The target was the BTB/POZ domain-containing protein At4g08455 of Arabidopsis thaliana.

Target sequence: MRCISCREEYLPRNAGTCKECYVEAGETEEELKREIDDLKAKVAFLRLSSSLDHGTSSTSRSFTDVVLIASEDNAGSPPIPAHKSVLVSRSPVFKAMLENEMEESLSGTIKISDVSYDALRTFVYYLYTAEACLDEQMACDLLVMSEKYQVKHLKSYCERFLVTKLSPDNSLMTYAFAHQHNAKHVLDAALSQIVENMDKLTKREEYMELVEKDPRLIVEIYEAYLSKQVNTAAGGTSTSKTS

Starting nanobody, numbered sequentially along the chain: EVQLVESGGGLVQPGGSLRLSCAASRFTFSRYAMYWVRQAPGKGLEWVSEISQDGSYTKYPDSVKGRFTISRDNAKNTLYLQMNSLRPEDTAVYYCAALSYRPMPSGTKQYFDFRGQGTLVTVSS

Structure prediction before any mutation:
């Protein structure tokens, strides 16, 4: 019997894994668990969520020095108090805006157009905590904001969420969104989903709309489909090493 | 930092013509369907025209159809609106805008990924 990890032959006591690799895997697992716990403790120490808790009530001792305003809301949404130091540390765009004595640095107000209050609040919360409560719309809104403000960690966070929400029903428009925003992880996952369901693709209303409005996306999908069919036929006799 | 800049607005007599331009920067212009929207004094935003990513599809509301023509030059990252036979009711601030695709139906408030600061068009004698 060969160990699946080190490929050394052994007597079958732990099927597929020799005793030495089993013990080493167990020791590695314990080391990783300790590292995860240590990292969790470090994150808890560094996290600034207590300052945002004051935002749901009086903020009188938070030492905020800037406010963000979602300027497209008709109701005059509440200002979102924040710390310049947090914004600058998380975003090169806020760094340039706030360090170069632009209007926003001098006034202490950052007006952000084309965003809802809820999206802006969630974005700011993420800058403090690295967490966001997402649904599909919020994930898209925050992904767009993450590009605008160059917050790579948020973009990756939104991408992982959108991948978990992929289905045959939304894969075409998710692909179009990801293509538009260079969201490669989502793009690749959506493309896989589309290629696996090609027979249903041409029957969808979104397909006809894209053929008319953005046919280059449709061409790219078919090129990927053809490439998979060629690789599947070749893969029956060899492994593909193409990038 | 401004990603869309409109120009070409001004004062014009009824029946006159204007051409608006919108210069795009800091995003991949050719990946976005582009829109012109306008806001008359004291009114909400009104959709004026739409153009697809490669320029092959355009759409207009009845209020401007036949008078306005949207176009784009992806090599120059520029959107245009040719406005002919202008009427006093066309007086508004005109904005160019870009919308992203979305994975789900847009059943809620529509937000542009990018919108300019606008250019004022006044149609009066």
């Amino acid at each position: 019997m060969r160990c699946i990890s080190c490929r050394e032959e052994y007597l079958p006591r732990n099927a597929g894994t020799c005793k030495e690799c089993y013990v080493e895997a167990g020791e590695t697992e314990e080391e990783l668990k300790r590292e995860i716990d240590d990292l969790k403790a470090k994150v808890a120490f560094l996290r600034l969520s207590s300052s945002l808790d004051h935002g749901t009530s009086s903020t009188s001792r938070s030492f905020t020095d800037v406010v963000l305003i979602a300027s497209e809301d008709n109701a005059g949404s509440p200002p979102i108090p924040a710390h310049k130091s947090v914004l600058v540390s998380r975003s090169p765009v806020f760094k340039a805006m706030l360090e170069n004595e632009m209007e926003e640095s001098l006034s202490g107000t950052i007006k952000i157009s084309d965003v809802s209050y809820d999206a802006l609040r969630t974005f700011v919360y993420y800058l403090y905590t690295a967490e966001a409560c997402l649904d599909e719309q919020m994930a898209c809104d925050l992904l767009v904001m993450s590009e605008k403000y160059q917050v790579k960690h948020l973009k990756s966070y939104c991408e992982r969420f959108l991948v978990t929400k992929l289905s045959p029903d939304n894969s075409l428009m998710t692909y179009a969104f990801a293509h538009q925003h260079n969201a490669k992880h989502v793009l690749d996952a959506a493309l896989s989903q589309i290629v696996e369901n090609m027979d249903k693709l041409t029957k969808r209303e979104e397909y006809m709309e894209l053929v008319e409005k953005d046919p280059r996306l449709i061409v790219e999908i078919y090129e990927a489909y053809l490439s998979k069919q060629v690789n599947t036929a070749a893969g029956g006799t060899s492994t593909s090493k193409t990038s | 930092e401004v990603q869309l800049v409109e120009s070409g607005g001004g004062l014009v007599q009824p029946g006159g013509s204007l051409r608006l331009s919108c210069a795009a920067s800091r995003f991949t212009f050719s990946r976005y369907a582009m829109y012109w929207v306008r806001q008359a004094p004291g009114k909400g935003l009104e959709w004026v025209s739409e153009i697809s990513q490669d320029g092959s599809y355009t759409k207009y509301p009845d209020s401007v159809k036949g008078r306005f023509t949207i176009s784009r030059d992806n090599a120059k990252n520029t959107l245009y609106l040719q406005m002919n036979s202008l009427r006093p009711e066309d007086t508004a601030v005109y904005y160019c805008a870009a919308l992203s695709y979305r994975p789900m139906p847009s059943g809620t408030k529509q937000y542009f990924d990018f919108r300019g600061q606008g250019t004022l068009v006044t149609v009066s004698s």

All structures and effects on binding described here were computed, and none has been checked by experiment.

The first round introduced p.Phe114Asp into the binder's CDR3 loop, where Phe114 had only grazed the target's Asp114 (the shared number is a coincidence). The variant was a far poorer predicted binder, and the starting design remained the reference. It could not be placed reliably on the target, perhaps because the mutation removed an aromatic ring and brought a negative charge near a target carboxylate.

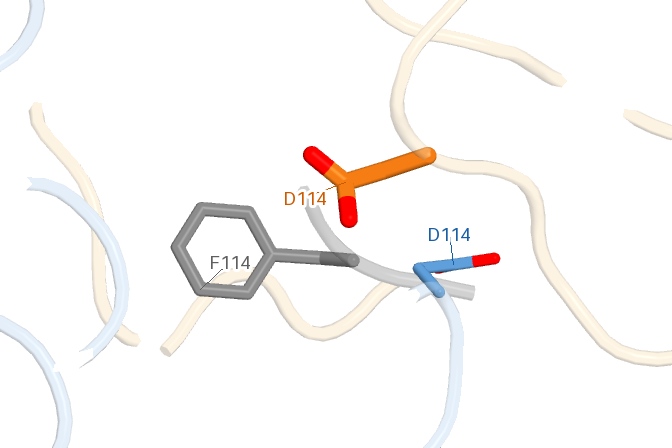
The p.Phe114Asp site, with the old side chain in gray, the new one in orange and target Asp114 in blue. Throughout, dashed lines are the polar contacts of just the one model drawn; only those that persist from model to model count as bonds in the text.

Round two tested p.Pro103Phe, at a CDR3 proline that rested against the target's helical residues Cys140 and Thr174. The calculation strongly disfavored it, and it was dropped. No dependable binding mode emerged. A phenyl ring may have been too large for the site, and the backbone restraint of proline was also lost.

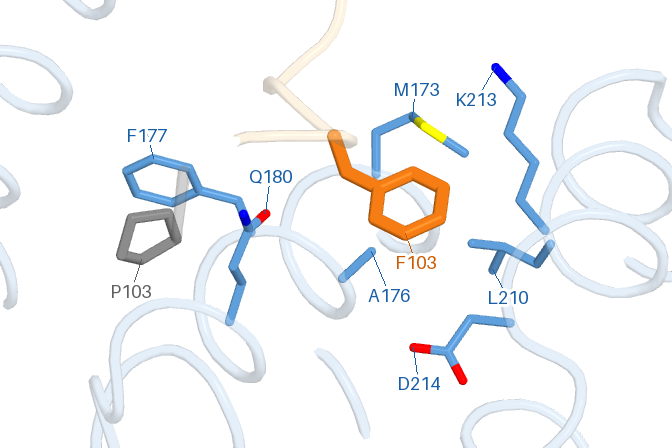
The p.Pro103Phe site, with the old binder overlaid on the new pose, among target residues including Met173, Phe177 and Leu210.

In round three, p.Pro103Ser replaced the same proline beside target Cys140 and Thr174 with a small polar residue. This too was predicted to impair binding severely, and proline stayed. The complex was again uncertain. Since both a large and a small replacement fared badly, proline's rigid, compact, nonpolar ring probably mattered more than size alone.

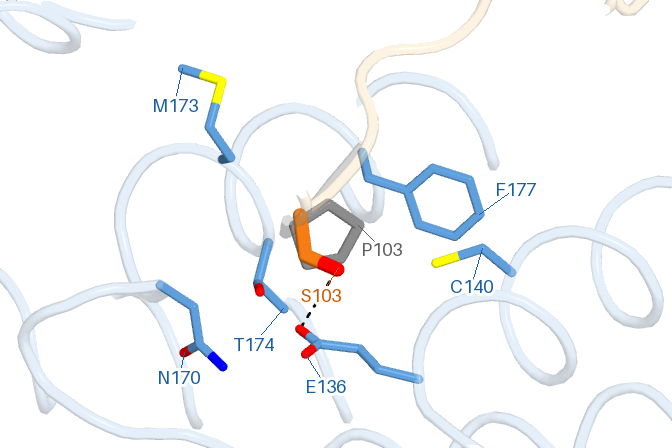
The p.Pro103Ser site, with target residues including Cys140, Thr174 and Phe177.

Round four made p.Phe114Tyr, adding a hydroxyl to the ring that lay at the edge of contact with target Asp114. The mutation was predicted to be slightly beneficial, and this variant became the reference. Tyr114 lay against target Lys148. An aromatic ring can cover the aliphatic stem of lysine while a hydroxyl suits its polar surroundings, which may account for the small gain.

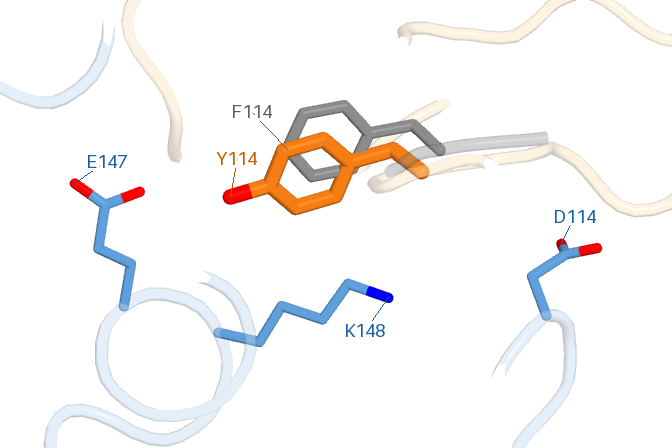
The p.Phe114Tyr site, with target Asp114, Glu147 and Lys148.

Round five examined p.Leu99Ser near the start of CDR3, where leucine made only marginal contact with target Gln180. The result was a much poorer predicted binder and was set aside. It had no well-defined position on the target. So faint an original contact could hardly explain this, and the polar serine may instead have disturbed the loop's conformation.

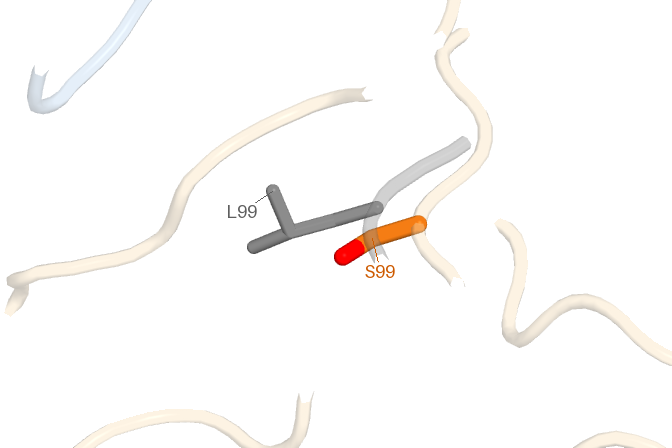
The p.Leu99Ser site, with the old binder overlaid on the new pose.

In round six, p.Leu99Ile exchanged that leucine, still brushing target Gln180, for its isomer. The change was predicted to be roughly neutral, so the reference kept leucine. Ile99 touched Gln180 just as lightly. Elsewhere, binder Glu1, Arg31 and Asp54 gained contacts with target Val93, Thr242 and Arg216, respectively, while Arg31 lost its backbone hydrogen bond to Gln180. These shifts apparently brought no net advantage.

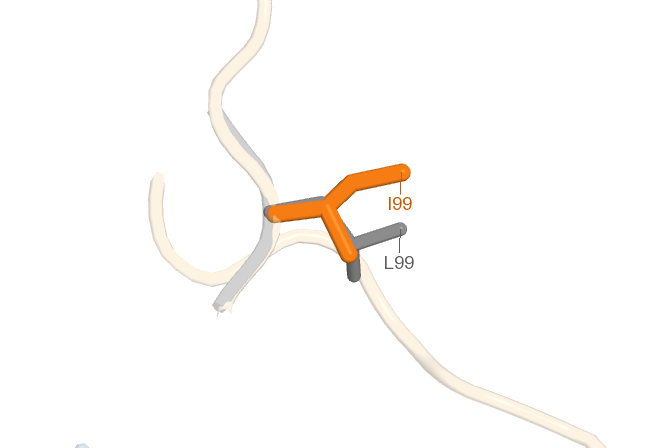
The old and new side chains of p.Leu99Ile.

Round seven applied p.Phe112Gln to another CDR3 aromatic residue that scarcely reached target Asp114. It was predicted to be highly deleterious and was not retained. The calculation found no trustworthy arrangement of the partners. Target contacts did not explain the loss, though the ring may have braced CDR3 against the nanobody's own body.

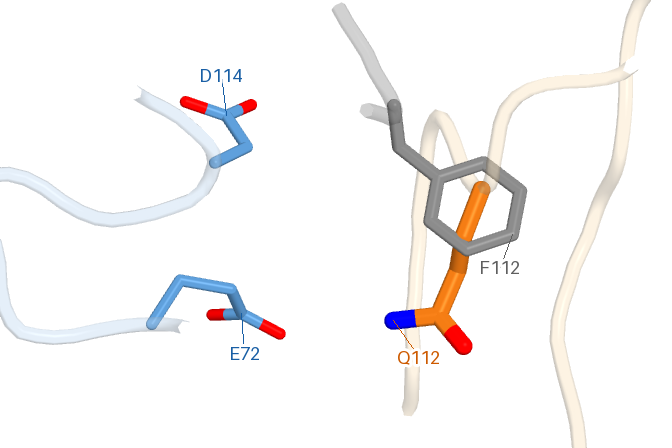
The p.Phe112Gln site, with target Glu72 and Asp114.

Round eight, p.Leu99Gly, removed the side chain that had skimmed target Gln180. The mutation was predicted to improve binding and joined Tyr114 in the reference. The Gly99 backbone formed a hydrogen bond to Gln180, and binder Tyr101 gained contact with target Leu217. In exchange, binder Tyr32 lost its hydrogen bond and packing with target His181, and binder Ser100 left target Phe177. Glycine may have allowed a backbone geometry less accessible to leucine, isoleucine or serine, which would explain why merely being small had not sufficed.

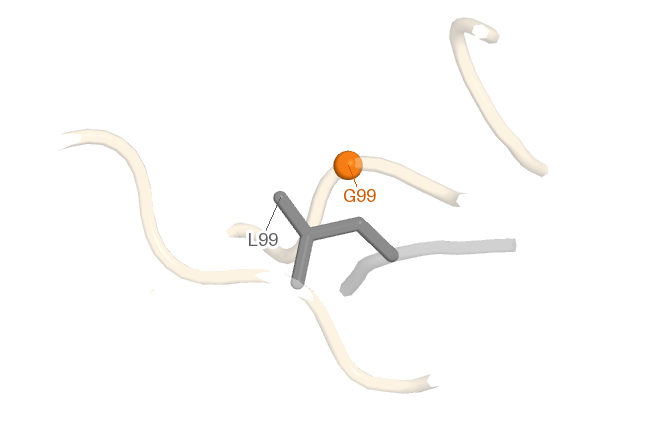
A close view of the p.Leu99Gly site.

Round nine moved to CDR2 with p.Gln53Asn, shortening a side chain that both lay against target Asp214 and hydrogen-bonded to it. The variant was heavily disfavored by the calculation, and glutamine was kept. No reliable pose was obtained. Asparagine offers the same amide, but with one methylene fewer it probably could not reach the carboxylate in a suitable orientation.

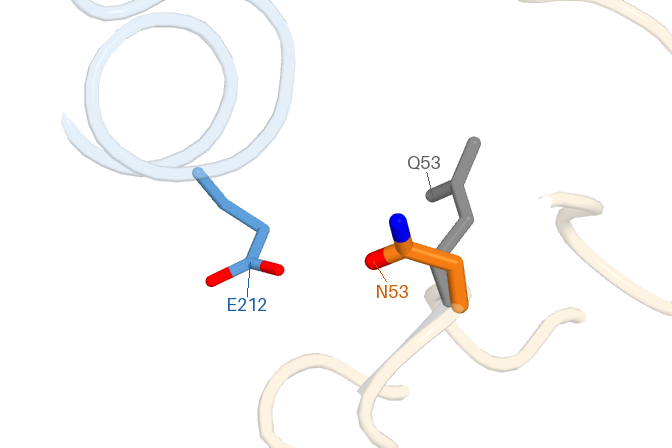
The p.Gln53Asn site and target Glu212, with the old binder overlaid on the new pose.

Round ten tested p.Asp113Ser in CDR3. In the reference, Asp113 sat against target Val144 and formed a hydrogen bond with target His181. Binding was predicted to be greatly impaired, leaving the reference unchanged. The nanobody adopted a different pose, in which Ser113 had no consistent target partner. The short hydroxyl side chain was likely a poor substitute for a carboxylate beside the histidine.

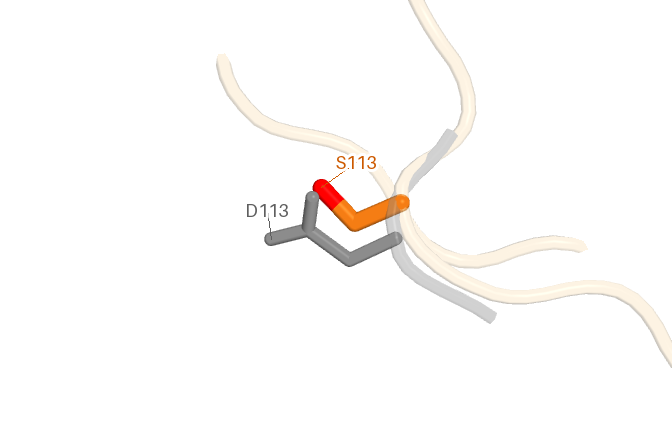
The p.Asp113Ser site, with the old binder superposed on the new pose.

In round eleven, p.Arg102Lys altered the CDR3 residue that formed a salt bridge with target Asp141 and lay across target Cys140 and Phe177. This gave a far poorer predicted binder, and arginine remained. The pose changed, and Lys102 merely brushed target Gln180. Positive charge alone seemed insufficient: arginine's longer reach and flat guanidinium group may have been needed to combine ion pairing with packing.

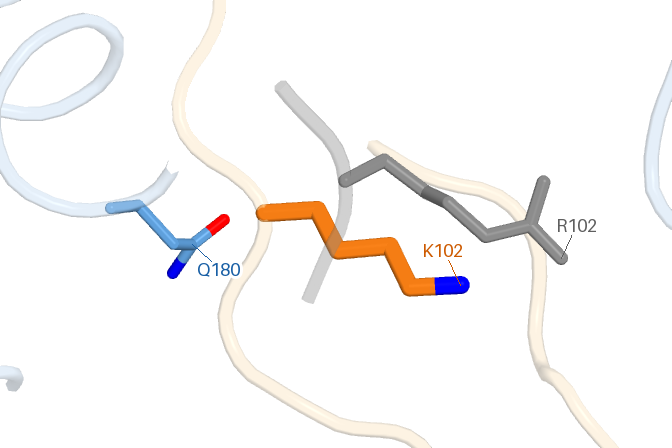
The p.Arg102Lys site and target Gln180, with the old binder superposed on the new pose.

Round twelve introduced p.Asp113Asn, placing a neutral amide where the carboxylate had met target Val144 and His181. It was predicted to be strongly deleterious and was discarded. In an altered pose, Asn113 hydrogen-bonded to target Asp114 instead. Asparagine nearly preserves the shape of aspartate, so this result and that of serine together suggested a need for the charged group.

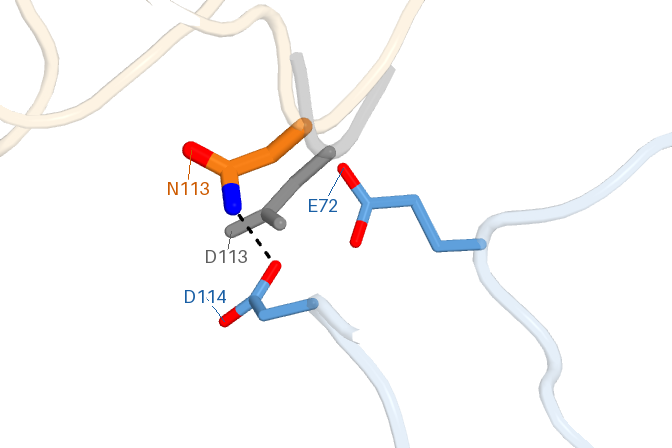
The p.Asp113Asn site with target Glu72 and Asp114, the old binder overlaid on the new pose.

Round thirteen made p.Tyr114His at the CDR3 tyrosine that leaned on target Lys148. The calculation disfavored it by a wide margin, and tyrosine was retained. The binder sat differently, with His114 making no persistent target contact. Together with the aspartate result, this suggested that the position needed a larger, more hydrophobic ring than imidazole.

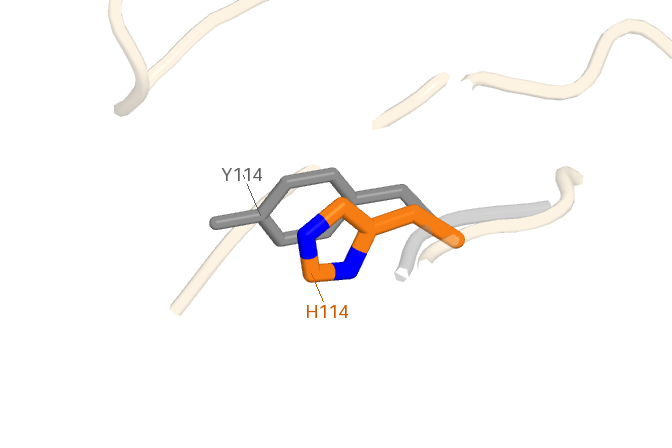
The p.Tyr114His site, with the old binder superposed on the new pose.

Round fourteen combined p.Arg31Lys in CDR1 with p.Met104Phe in CDR3. Arg31 had hydrogen-bonded to the target's Asn182 and His179 backbone, and had engaged target Gln180 through packing and a backbone hydrogen bond. Met104 had touched target Glu136. The double mutant was a better predicted binder and became the reference. Lys31 preserved the arginine's contacts, while Phe104 kept Glu136 and extended to target Cys140 and Asn170. Broader packing by the ring was a plausible contributor, but neither mutation was tested alone, so the gain could be assigned only to the pair.

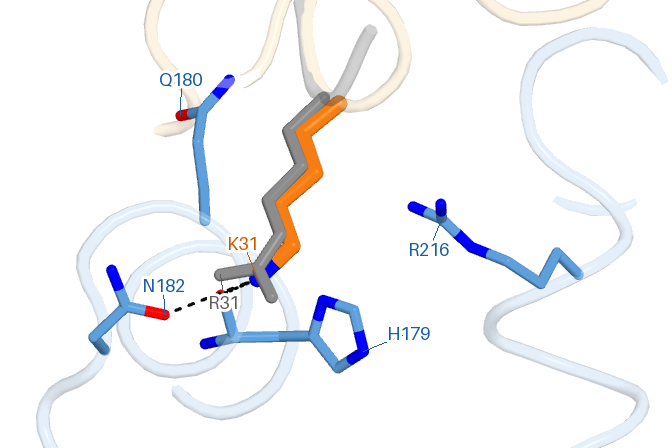
The p.Arg31Lys site, with target His179, Gln180, Asn182 and Arg216.

The best design of the series thus carried p.Arg31Lys, p.Leu99Gly, p.Met104Phe and p.Phe114Tyr. It was a far better predicted binder than the starting nanobody, and its interface was modeled with confidence.

Final sequence: EVQLVESGGGLVQPGGSLRLSCAASRFTFSKYAMYWVRQAPGKGLEWVSEISQDGSYTKYPDSVKGRFTISRDNAKNTLYLQMNSLRPEDTAVYYCAAGSYRPFPSGTKQYFDYRGQGTLVTVSS

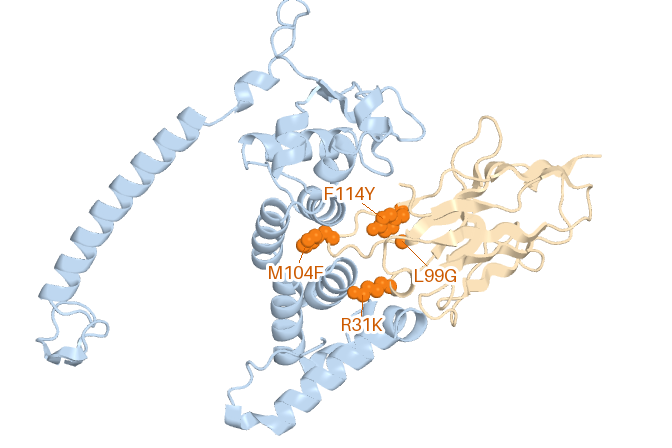
The whole final complex, with the target in pale blue, the binder in pale orange and side chains that differ from the start as orange spheres.

Overall, the predictions favored a binder whose CDR3 fitted closely against the target's helices. The preferred residues were glycine at 99 for a backbone approach to target Gln180, arginine at 102 for target Asp141, and proline at 103 against target Cys140, Thr174 and Phe177. Further along the loop, they were aspartate at 113 beside target His181, and tyrosine, narrowly ahead of phenylalanine, at 114 against target Lys148. Phe104 was favored in combination with Lys31, and CDR2 was better served by the reach of Gln53 toward target Asp214.

Other contacts carried the modeled interface but were never varied. Binder Tyr101 nestled among target Met173, Ala176, Phe177, Leu210 and Leu217 and hydrogen-bonded to Asp214, while binder Glu50 and Arg115 formed salt bridges with target Lys213 and Asp73, respectively.

The calculations argued against serine at binder position 99, phenylalanine or serine at 103, glutamine at 112, and aspartate or histidine at 114, even where the original side chain hardly met the target. They also strongly disfavored shortening Gln53, neutralizing Asp113 or exchanging Arg102 for lysine, so at these positions a chemically similar residue was not enough to preserve predicted binding.